Researcher: The site on FkpA, an Escherichia coli peptidyl-prolyl isomerase, combines an aromatic pocket with charged residues and a loop rich in glycine and proline. How does a 91-residue minibinder cover those nonpolar surfaces while satisfying the polar groups among them?

The target's FKBP-type domain: SDTVVVNYKGTLIDGKEFDNSYTRGEPLSFRLDGVIPGWTEGLKNIKKGGKIKLVIPPELAYGKAGVPGIPPNSTLVFDVELLDVK

The starting binder: ESSETLKLKLKYLEDNVWEAKDLDNPKRYMILKFIDVKVSPSEPIFKAKVFIKEKVDGKEKELVAEAIIKRLEDNVFEVKFVFEEYYKENQ

Modelled complex:
Amino acid sequence: SDTVVVNYKGTLIDGKEFDNSYTRGEPLSFRLDGVIPGWTEGLKNIKKGGKIKLVIPPELAYGKAGVPGIPPNSTLVFDVELLDVK
Amino acid sequence: ESSETLKLKLKYLEDNVWEAKDLDNPKRYMILKFIDVKVSPSEPIFKAKVFIKEKVDGKEKELVAEAIIKRLEDNVFEVKFVFEEYYKENQ
Repeated sequence: SDTVVVNYKGTLIDGKEFDNSYTRGEPLSFRLDGVIPGWTEGLKNIKKGGKIKLVIPPELAYGKAGVPGIPPNSTLVFDVELLDVK
Repeated sequence: ESSETLKLKLKYLEDNVWEAKDLDNPKRYMILKFIDVKVSPSEPIFKAKVFIKEKVDGKEKELVAEAIIKRLEDNVFEVKFVFEEYYKENQ
């Protein structure tokens, strides 16, 4: 399965940021089979150098329960820049 | 060195505040307020500072810890609390 190298920013639907690779100081690498389903589906057809905004419903993210940092039933908004596919 | 690992069922209350019930000791529960959580799309493991209010037999204790949080199921987490201790006198 593919590994992607990305820069990204993640916010709740109201704009509250819960993660940002730019402020972490480096791009991050993820296996596409090891991410939330909304990322797996959303990044299938993007090409190296591409940018995409993902609007991910809770069913493809953290669901009714949520996790620390993400309330229940949260829609997530990611701005993703694909830097590399390995 | 003071740490404790628990399996907790979390229930959202508000903002960054969650109720946590110990799955191995159902009478034990805590109120957790998480600080500065980063939630990546890949790993189910989160690291945060946490303020803890724990009720044991109706009595409240307040603690501060670093929490290493691993999601096991939708609302079930393995949480390692690392409590701050003051052993730095050999510096």

Modeller: We can compare each variant with the template, meaning the best design so far. All structures and binding effects here are computed, and would take experiments to confirm.

Researcher: What does P41F/A48L/D74E do to the binder?

Modeller: The modelled interface deteriorates. Loop residue P41 rests against target Y8, F30 and W39, with a backbone hydrogen bond to target I36. Phenylalanine reaches more of the pocket but loses that bond, and binder S40 loses its bond to target Y62. L48 grazes target P68, and E74 meets target A65. The lost bonds may outweigh the added contact, and the starting design remains the template.

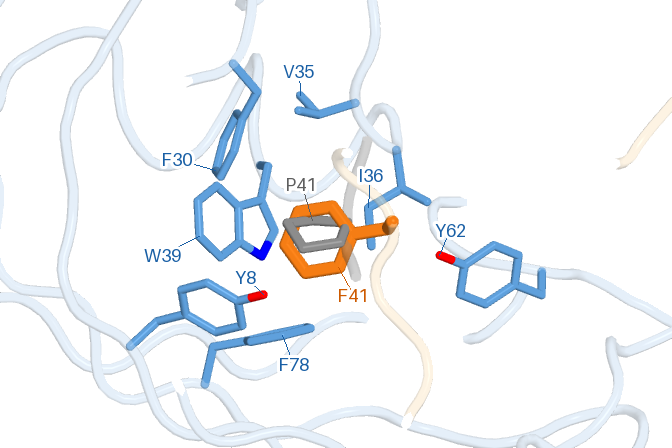
P41F among target Y8, F30, I36 and W39, with the old side chain gray, the new one orange and target residues blue. The close-ups each come from a single predicted structure, whose polar contacts are dashed; a bond that most other predictions lack is treated as absent in the text.

Researcher: And K38R/S40P, in the same loop?

Modeller: That comes out ahead in the prediction and becomes the template. Where K38 only brushed the target, R38 lies against target R24, despite their like charges, and hydrogen-bonds to target T23 and the N20 backbone. P40 gives up serine's backbone bond to target D19, keeps the one to Y62 and adds contact with F30. Proline may also stiffen the loop, though either substitution could supply the gain.

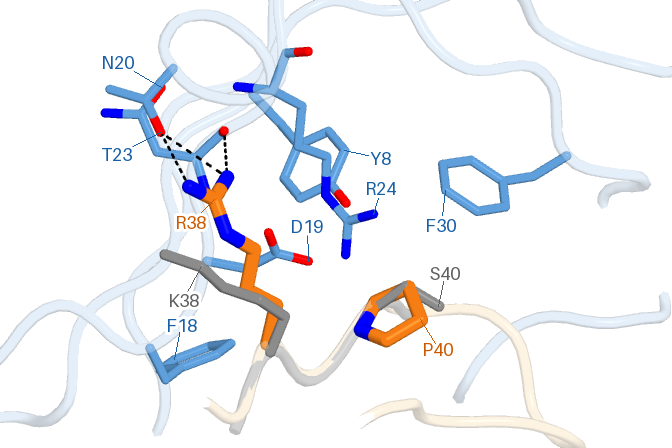
S40P and K38R beside target D19, N20, T23, R24 and F30.

Researcher: How about Y12W/S42N/F46I?

Modeller: The calculation favors it, so all three are carried forward. In the loop, N42 keeps serine's contact with target F30 and adds V35. On the strands, W12 covers target P71 and P72 as tyrosine did, and I46 takes over the contact with target V67. Broader coverage might explain the gain, but no substitution is isolated.

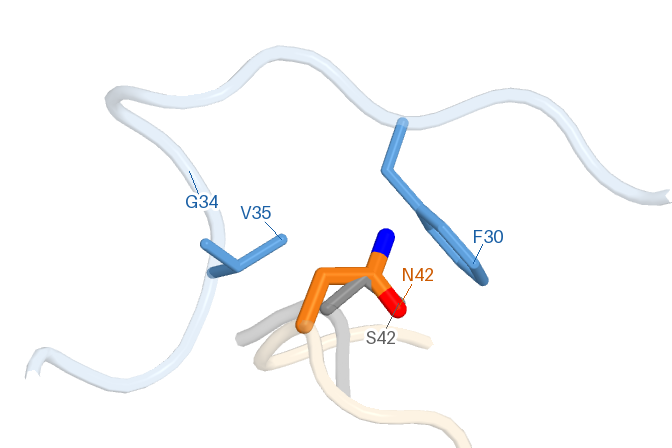
S42N near target F30, G34 and V35.

Researcher: What happens with N16Q/R38P/R71A?

Modeller: It falls far behind in the prediction. P38 only skims target R24, and A71 loses arginine's contact with target V67. Binder V39 also loses its backbone bond to target F18, perhaps because the adjacent proline constrains it, and binder W18 leaves target G66. New interactions, from Q16 to the target G69 backbone and from binder D15 to target K16, do not compensate.

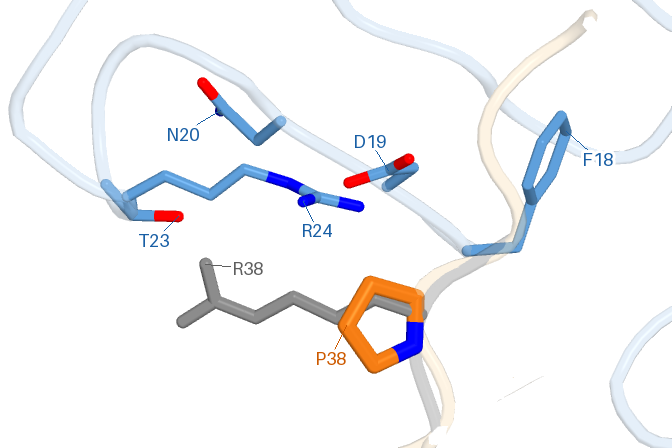
R38P beside target F18, D19 and R24.

Researcher: And L10M/L63F?

Modeller: The modelled interface is about as good as before, so the template stays. On the first strand, M10 touches target P68 more lightly than leucine did, while position 63 makes no lasting target contact with either side chain. Binder D74 picks up target A65, without a net benefit.

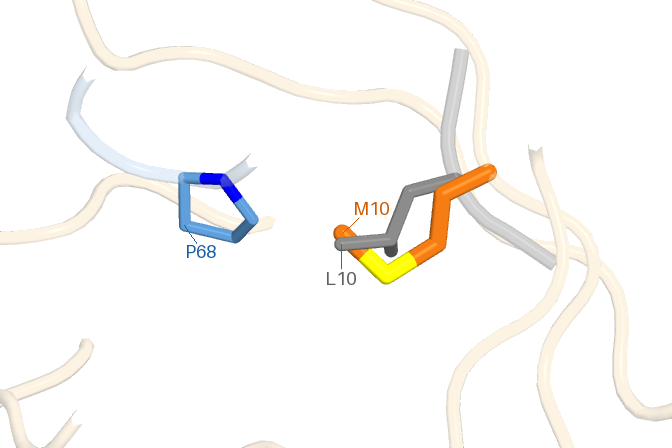
L10M next to target P68.

Researcher: What about P40Y/P41F?

Modeller: It is strongly disfavored by the calculation. Y40 meets target R24 in place of F30 and Y62. F41 still sits among aromatic rings, but its backbone bonds to target D19 instead of I36, and binder V39 loses target Y62 and G69. This suggests that the bulkier, proline-free pair seats the loop differently.

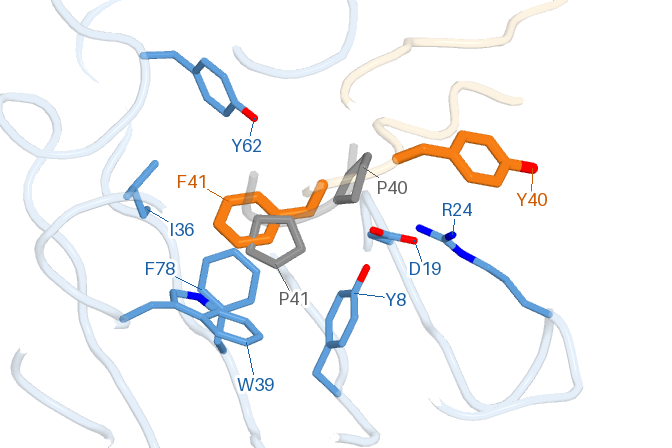
P41F and P40Y with target D19, R24, I36, W39 and Y62.

Researcher: How does W12V/V39L fare?

Modeller: The modelled interface deteriorates sharply. V12 keeps target P72 but loses P71. Loop residue L39 retains valine's contacts with target Y62, G69 and I70 and leans on F18, yet its backbone bond moves from F18 to D19. Reduced proline coverage, a shifted loop or both could be responsible.

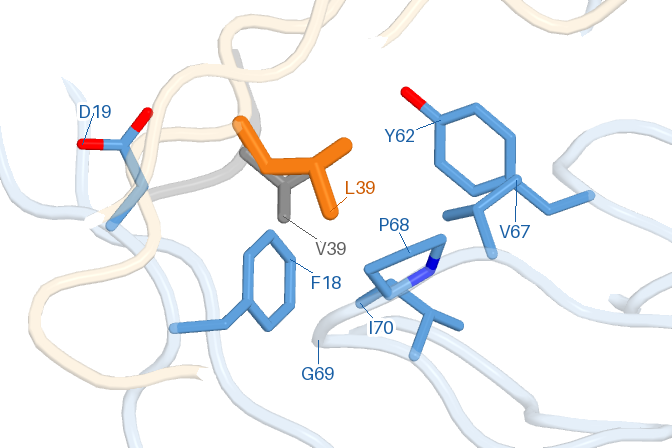
V39L among target F18, D19, Y62, G69 and I70.

Researcher: And L10F/W12Y/V39R?

Modeller: This comes out far behind in the prediction. F10 and Y12 keep their predecessors' contacts with the target prolines. R39 hydrogen-bonds to target Y62, but loses G69 and trades the F18 backbone bond for one to D19. A long, charged side chain in valine's nonpolar niche is a plausible cause.

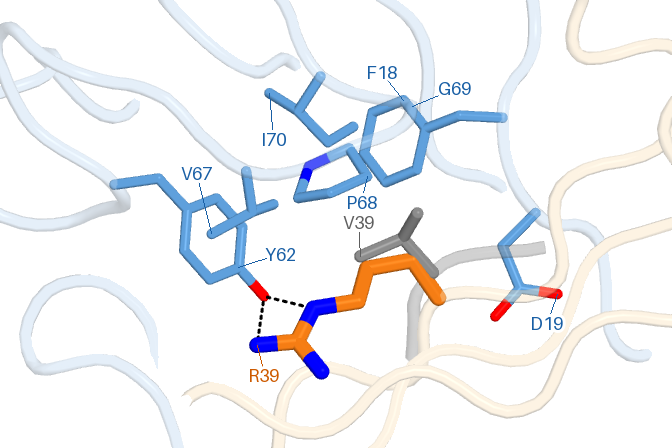
V39R with target F18, D19, Y62 and I70.

Researcher: What does V39E/F77I give?

Modeller: A large deterioration in the modelled interface. E39 bonds to target Y62 and D19, but loses G69, I70 and the F18 backbone bond. On the sixth strand, I77 gives up phenylalanine's hold on target V67 and P68. Both substitutions remove nonpolar contact, so both may contribute.

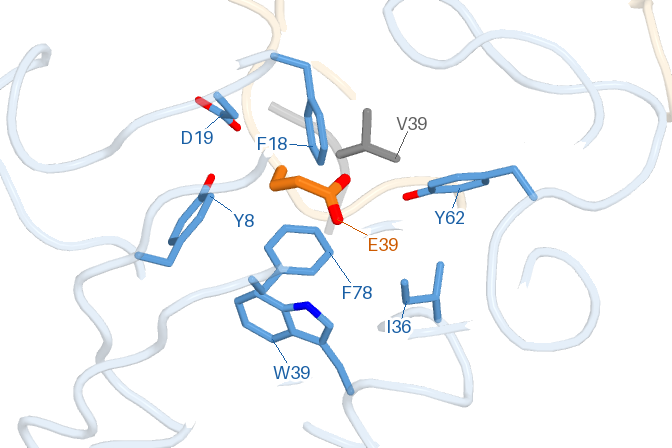
V39E near target F18, D19 and Y62, with the old binder laid onto the new pose.

Researcher: And W12L/P41Y/F77I?

Modeller: The calculation heavily disfavors it and cannot place the binder reliably, so no new contacts explain the result. In the template, these positions engage target P71 and P72, the aromatic pocket, and target V67 and P68, respectively. Disturbing them together may leave too little anchorage.

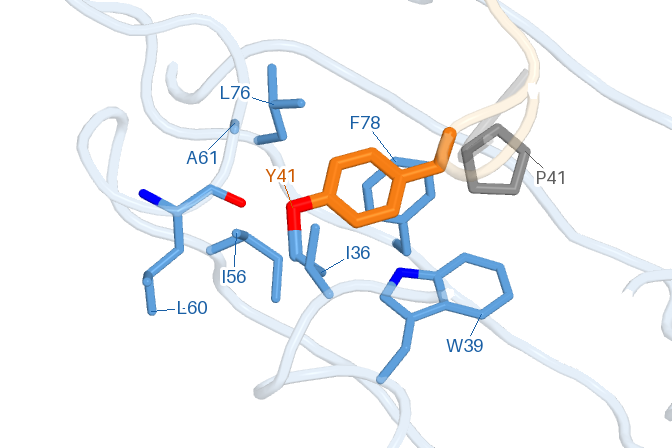
P41Y with target I36, W39, A61 and F78.

Researcher: What about N42I/I69Q/F77Y?

Modeller: It lands far behind in the prediction, and the contacts do not clearly say why. I42 keeps target F30, loses V35 and gains a backbone bond to Y62. Q69 still touches target P68, and Y77 keeps the ring contacts while bonding to the target G66 backbone. Burying polar groups may cost more than the new bonds return.

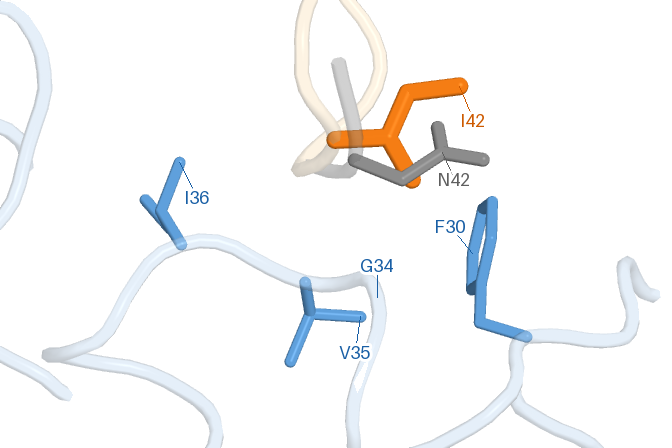
N42I beside target F30, V35 and I36.

Researcher: And P41D/R71M/F77L?

Modeller: That is strongly disfavored by the calculation, with no trustworthy binding geometry to inspect. P41 occupied the aromatic pocket, while R71 and F77 lay against target V67. Stripping water from aspartate to put it in that pocket should be costly, but this is only an inference.

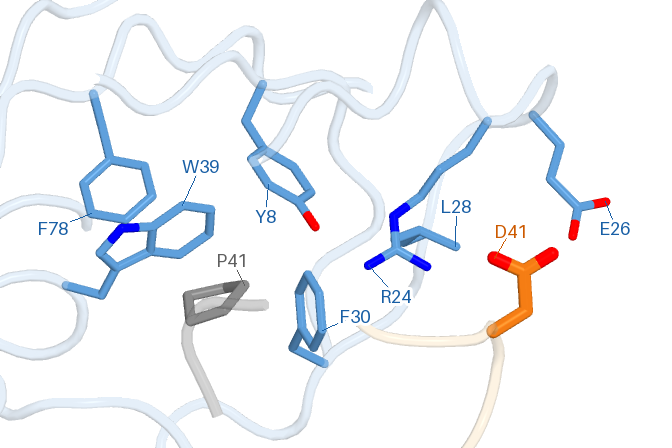
P41D near target Y8, F30 and W39, with the variant laid onto the template's pose.

Researcher: How does R38V/V39Q/F77W compare?

Modeller: The modelled interface deteriorates greatly. V38 still meets target R24, and W77 still covers target V67 and P68. Q39, however, loses target G69 and I70, and its backbone bond switches from F18 to D19. Binder W18 also loses target G66. The recurring switch suggests that replacing V39 displaces the loop.

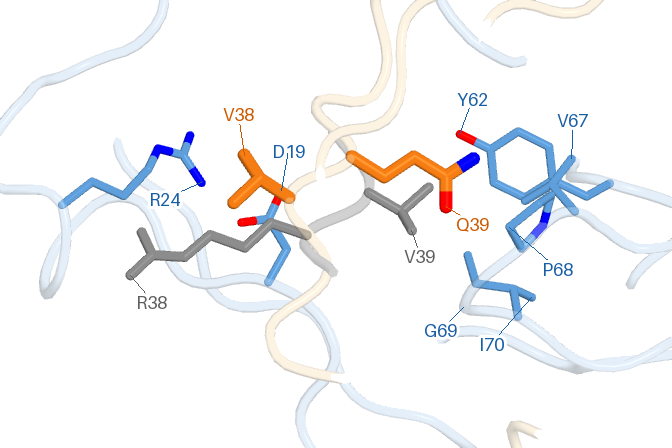
V39Q and R38V with target D19, R24, Y62, G69 and I70.

Researcher: What happens with W18Q/P41A?

Modeller: It comes out far behind in the prediction, and its placement is too uncertain to read contacts from. On the second strand, W18 spanned target G66, V67 and P68. Glutamine lacks that broad face and alanine lacks proline's pocket-filling ring, so either loss could matter.

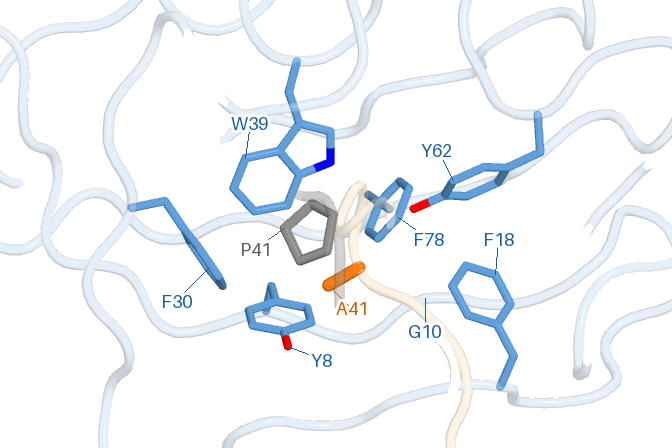
P41A among target Y8, F30 and W39, with the variant laid onto the template's pose.

Researcher: And N42F/R71L?

Modeller: The calculation disfavors it by a wide margin. F42 touches target F30 and V35, as asparagine did, but binder P40 loses F30, possibly through crowding. L71 loses target V67, as alanine there did, suggesting that arginine's reach is useful.

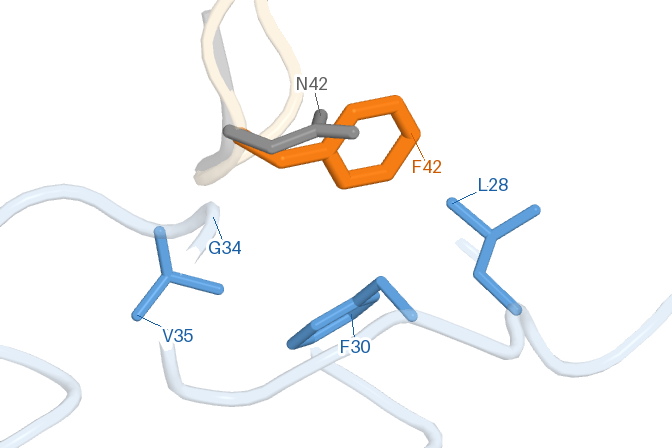
N42F beside target L28, F30 and V35.

Researcher: What about F34M/P41I/I46F?

Modeller: The modelled interface deteriorates severely. M34 keeps target P68, and F46 adds P68 to its V67 contact. I41 preserves the backbone bond to target I36 and gains V35 and F78, but loses Y8, while binder P40 loses target F30. Keeping the I36 bond is evidently not enough, and proline's shape may matter too.

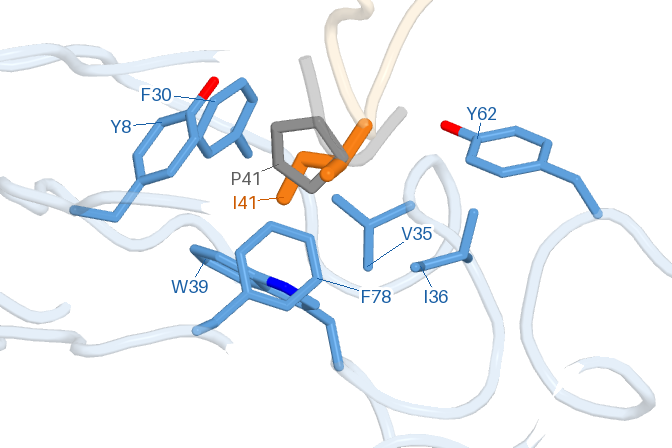
P41I among target Y8, F30, V35, I36, W39 and F78.

Researcher: And W12F/V39F/I69L?

Modeller: It is heavily disfavored by the calculation. F12 and L69 retain their positions' contacts with the target prolines. F39 touches target F18, D19 and I70, but loses Y62, G69 and the F18 backbone bond. Binder P40 loses its bond to target Y62, and binder N42 leaves target F30. The ring seems too bulky for valine's place.

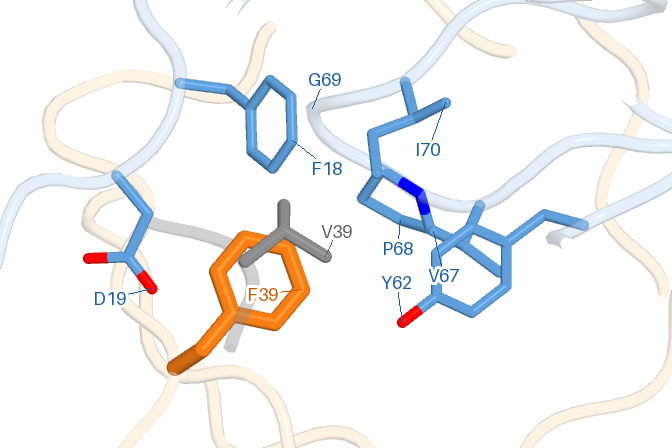
V39F with target F18, D19, Y62 and I70.

Researcher: How does E43P/P44E/N75G fare?

Modeller: The modelled interface improves, and this becomes the template. E43 only grazed target G34, whereas P43 rests against target Y62. Position 44 still has no stable target contact, and G75 brushes target A65 as asparagine did. Binder R71 now reaches target Y62, and binder D74 contacts target A65 and bonds to its backbone. Proline may brace one loop while glycine relaxes the other, though their effects cannot be separated.

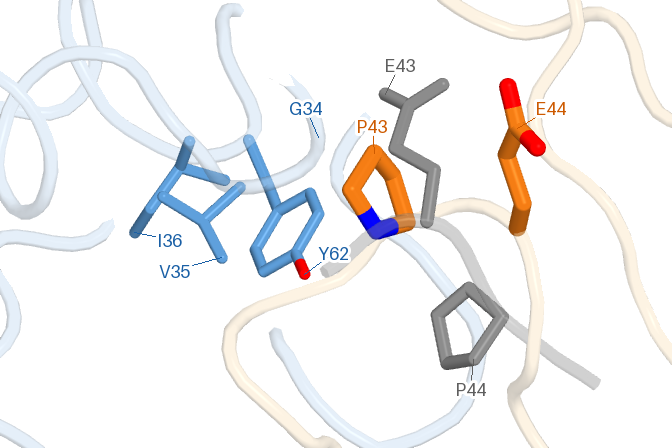
E43P and P44E near target G34, V35, I36 and Y62.

Researcher: Which design is best overall?

Modeller: That one, carrying Y12W/K38R/S40P/S42N/E43P/P44E/F46I/N75G. It comes out far ahead of the start in the prediction, with a confidently modelled interface.

Its sequence: ESSETLKLKLKWLEDNVWEAKDLDNPKRYMILKFIDVRVPPNPEIIKAKVFIKEKVDGKEKELVAEAIIKRLEDGVFEVKFVFEEYYKENQ

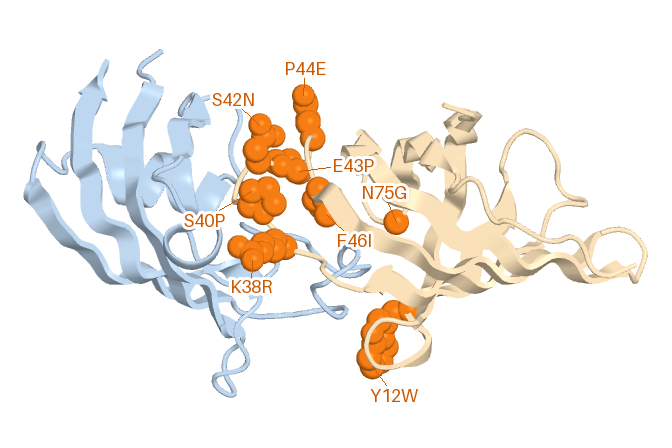
The final complex, with the target pale blue, the binder pale orange and side chains that differ from the start as orange spheres.

Researcher: So what does this target want from a binder?

Modeller: The predictions favor a compact loop in the aromatic pocket. Binder P41 sits against target Y8, F30 and W39, and the small, branched binder V39 against target Y62, G69 and I70, with their backbones bonded to target I36 and F18, respectively. Around them, the favored loop has prolines at 40 and 43 engaging target Y62, N42 beside target F30, and R38 reaching target T23 and R24.

They also favor broad nonpolar cover for the target's own loop. Binder W18, F34 and F77 supply rings around target V67 and P68, supported by binder L10, I46, I69 and the long R71. Binder W12 covers target P71 and P72, while binder D74 bonds to the backbone of target K64 and A65.

Because the substitutions come in groups, rules for single positions remain inferences. Still, the predictions argue against larger or polar residues at binder position 39, replacing P41, shortening R71, or removing the rings at 12, 18 and 77. Extra contacts do not appear to help when the loop's backbone bonds are lost in exchange.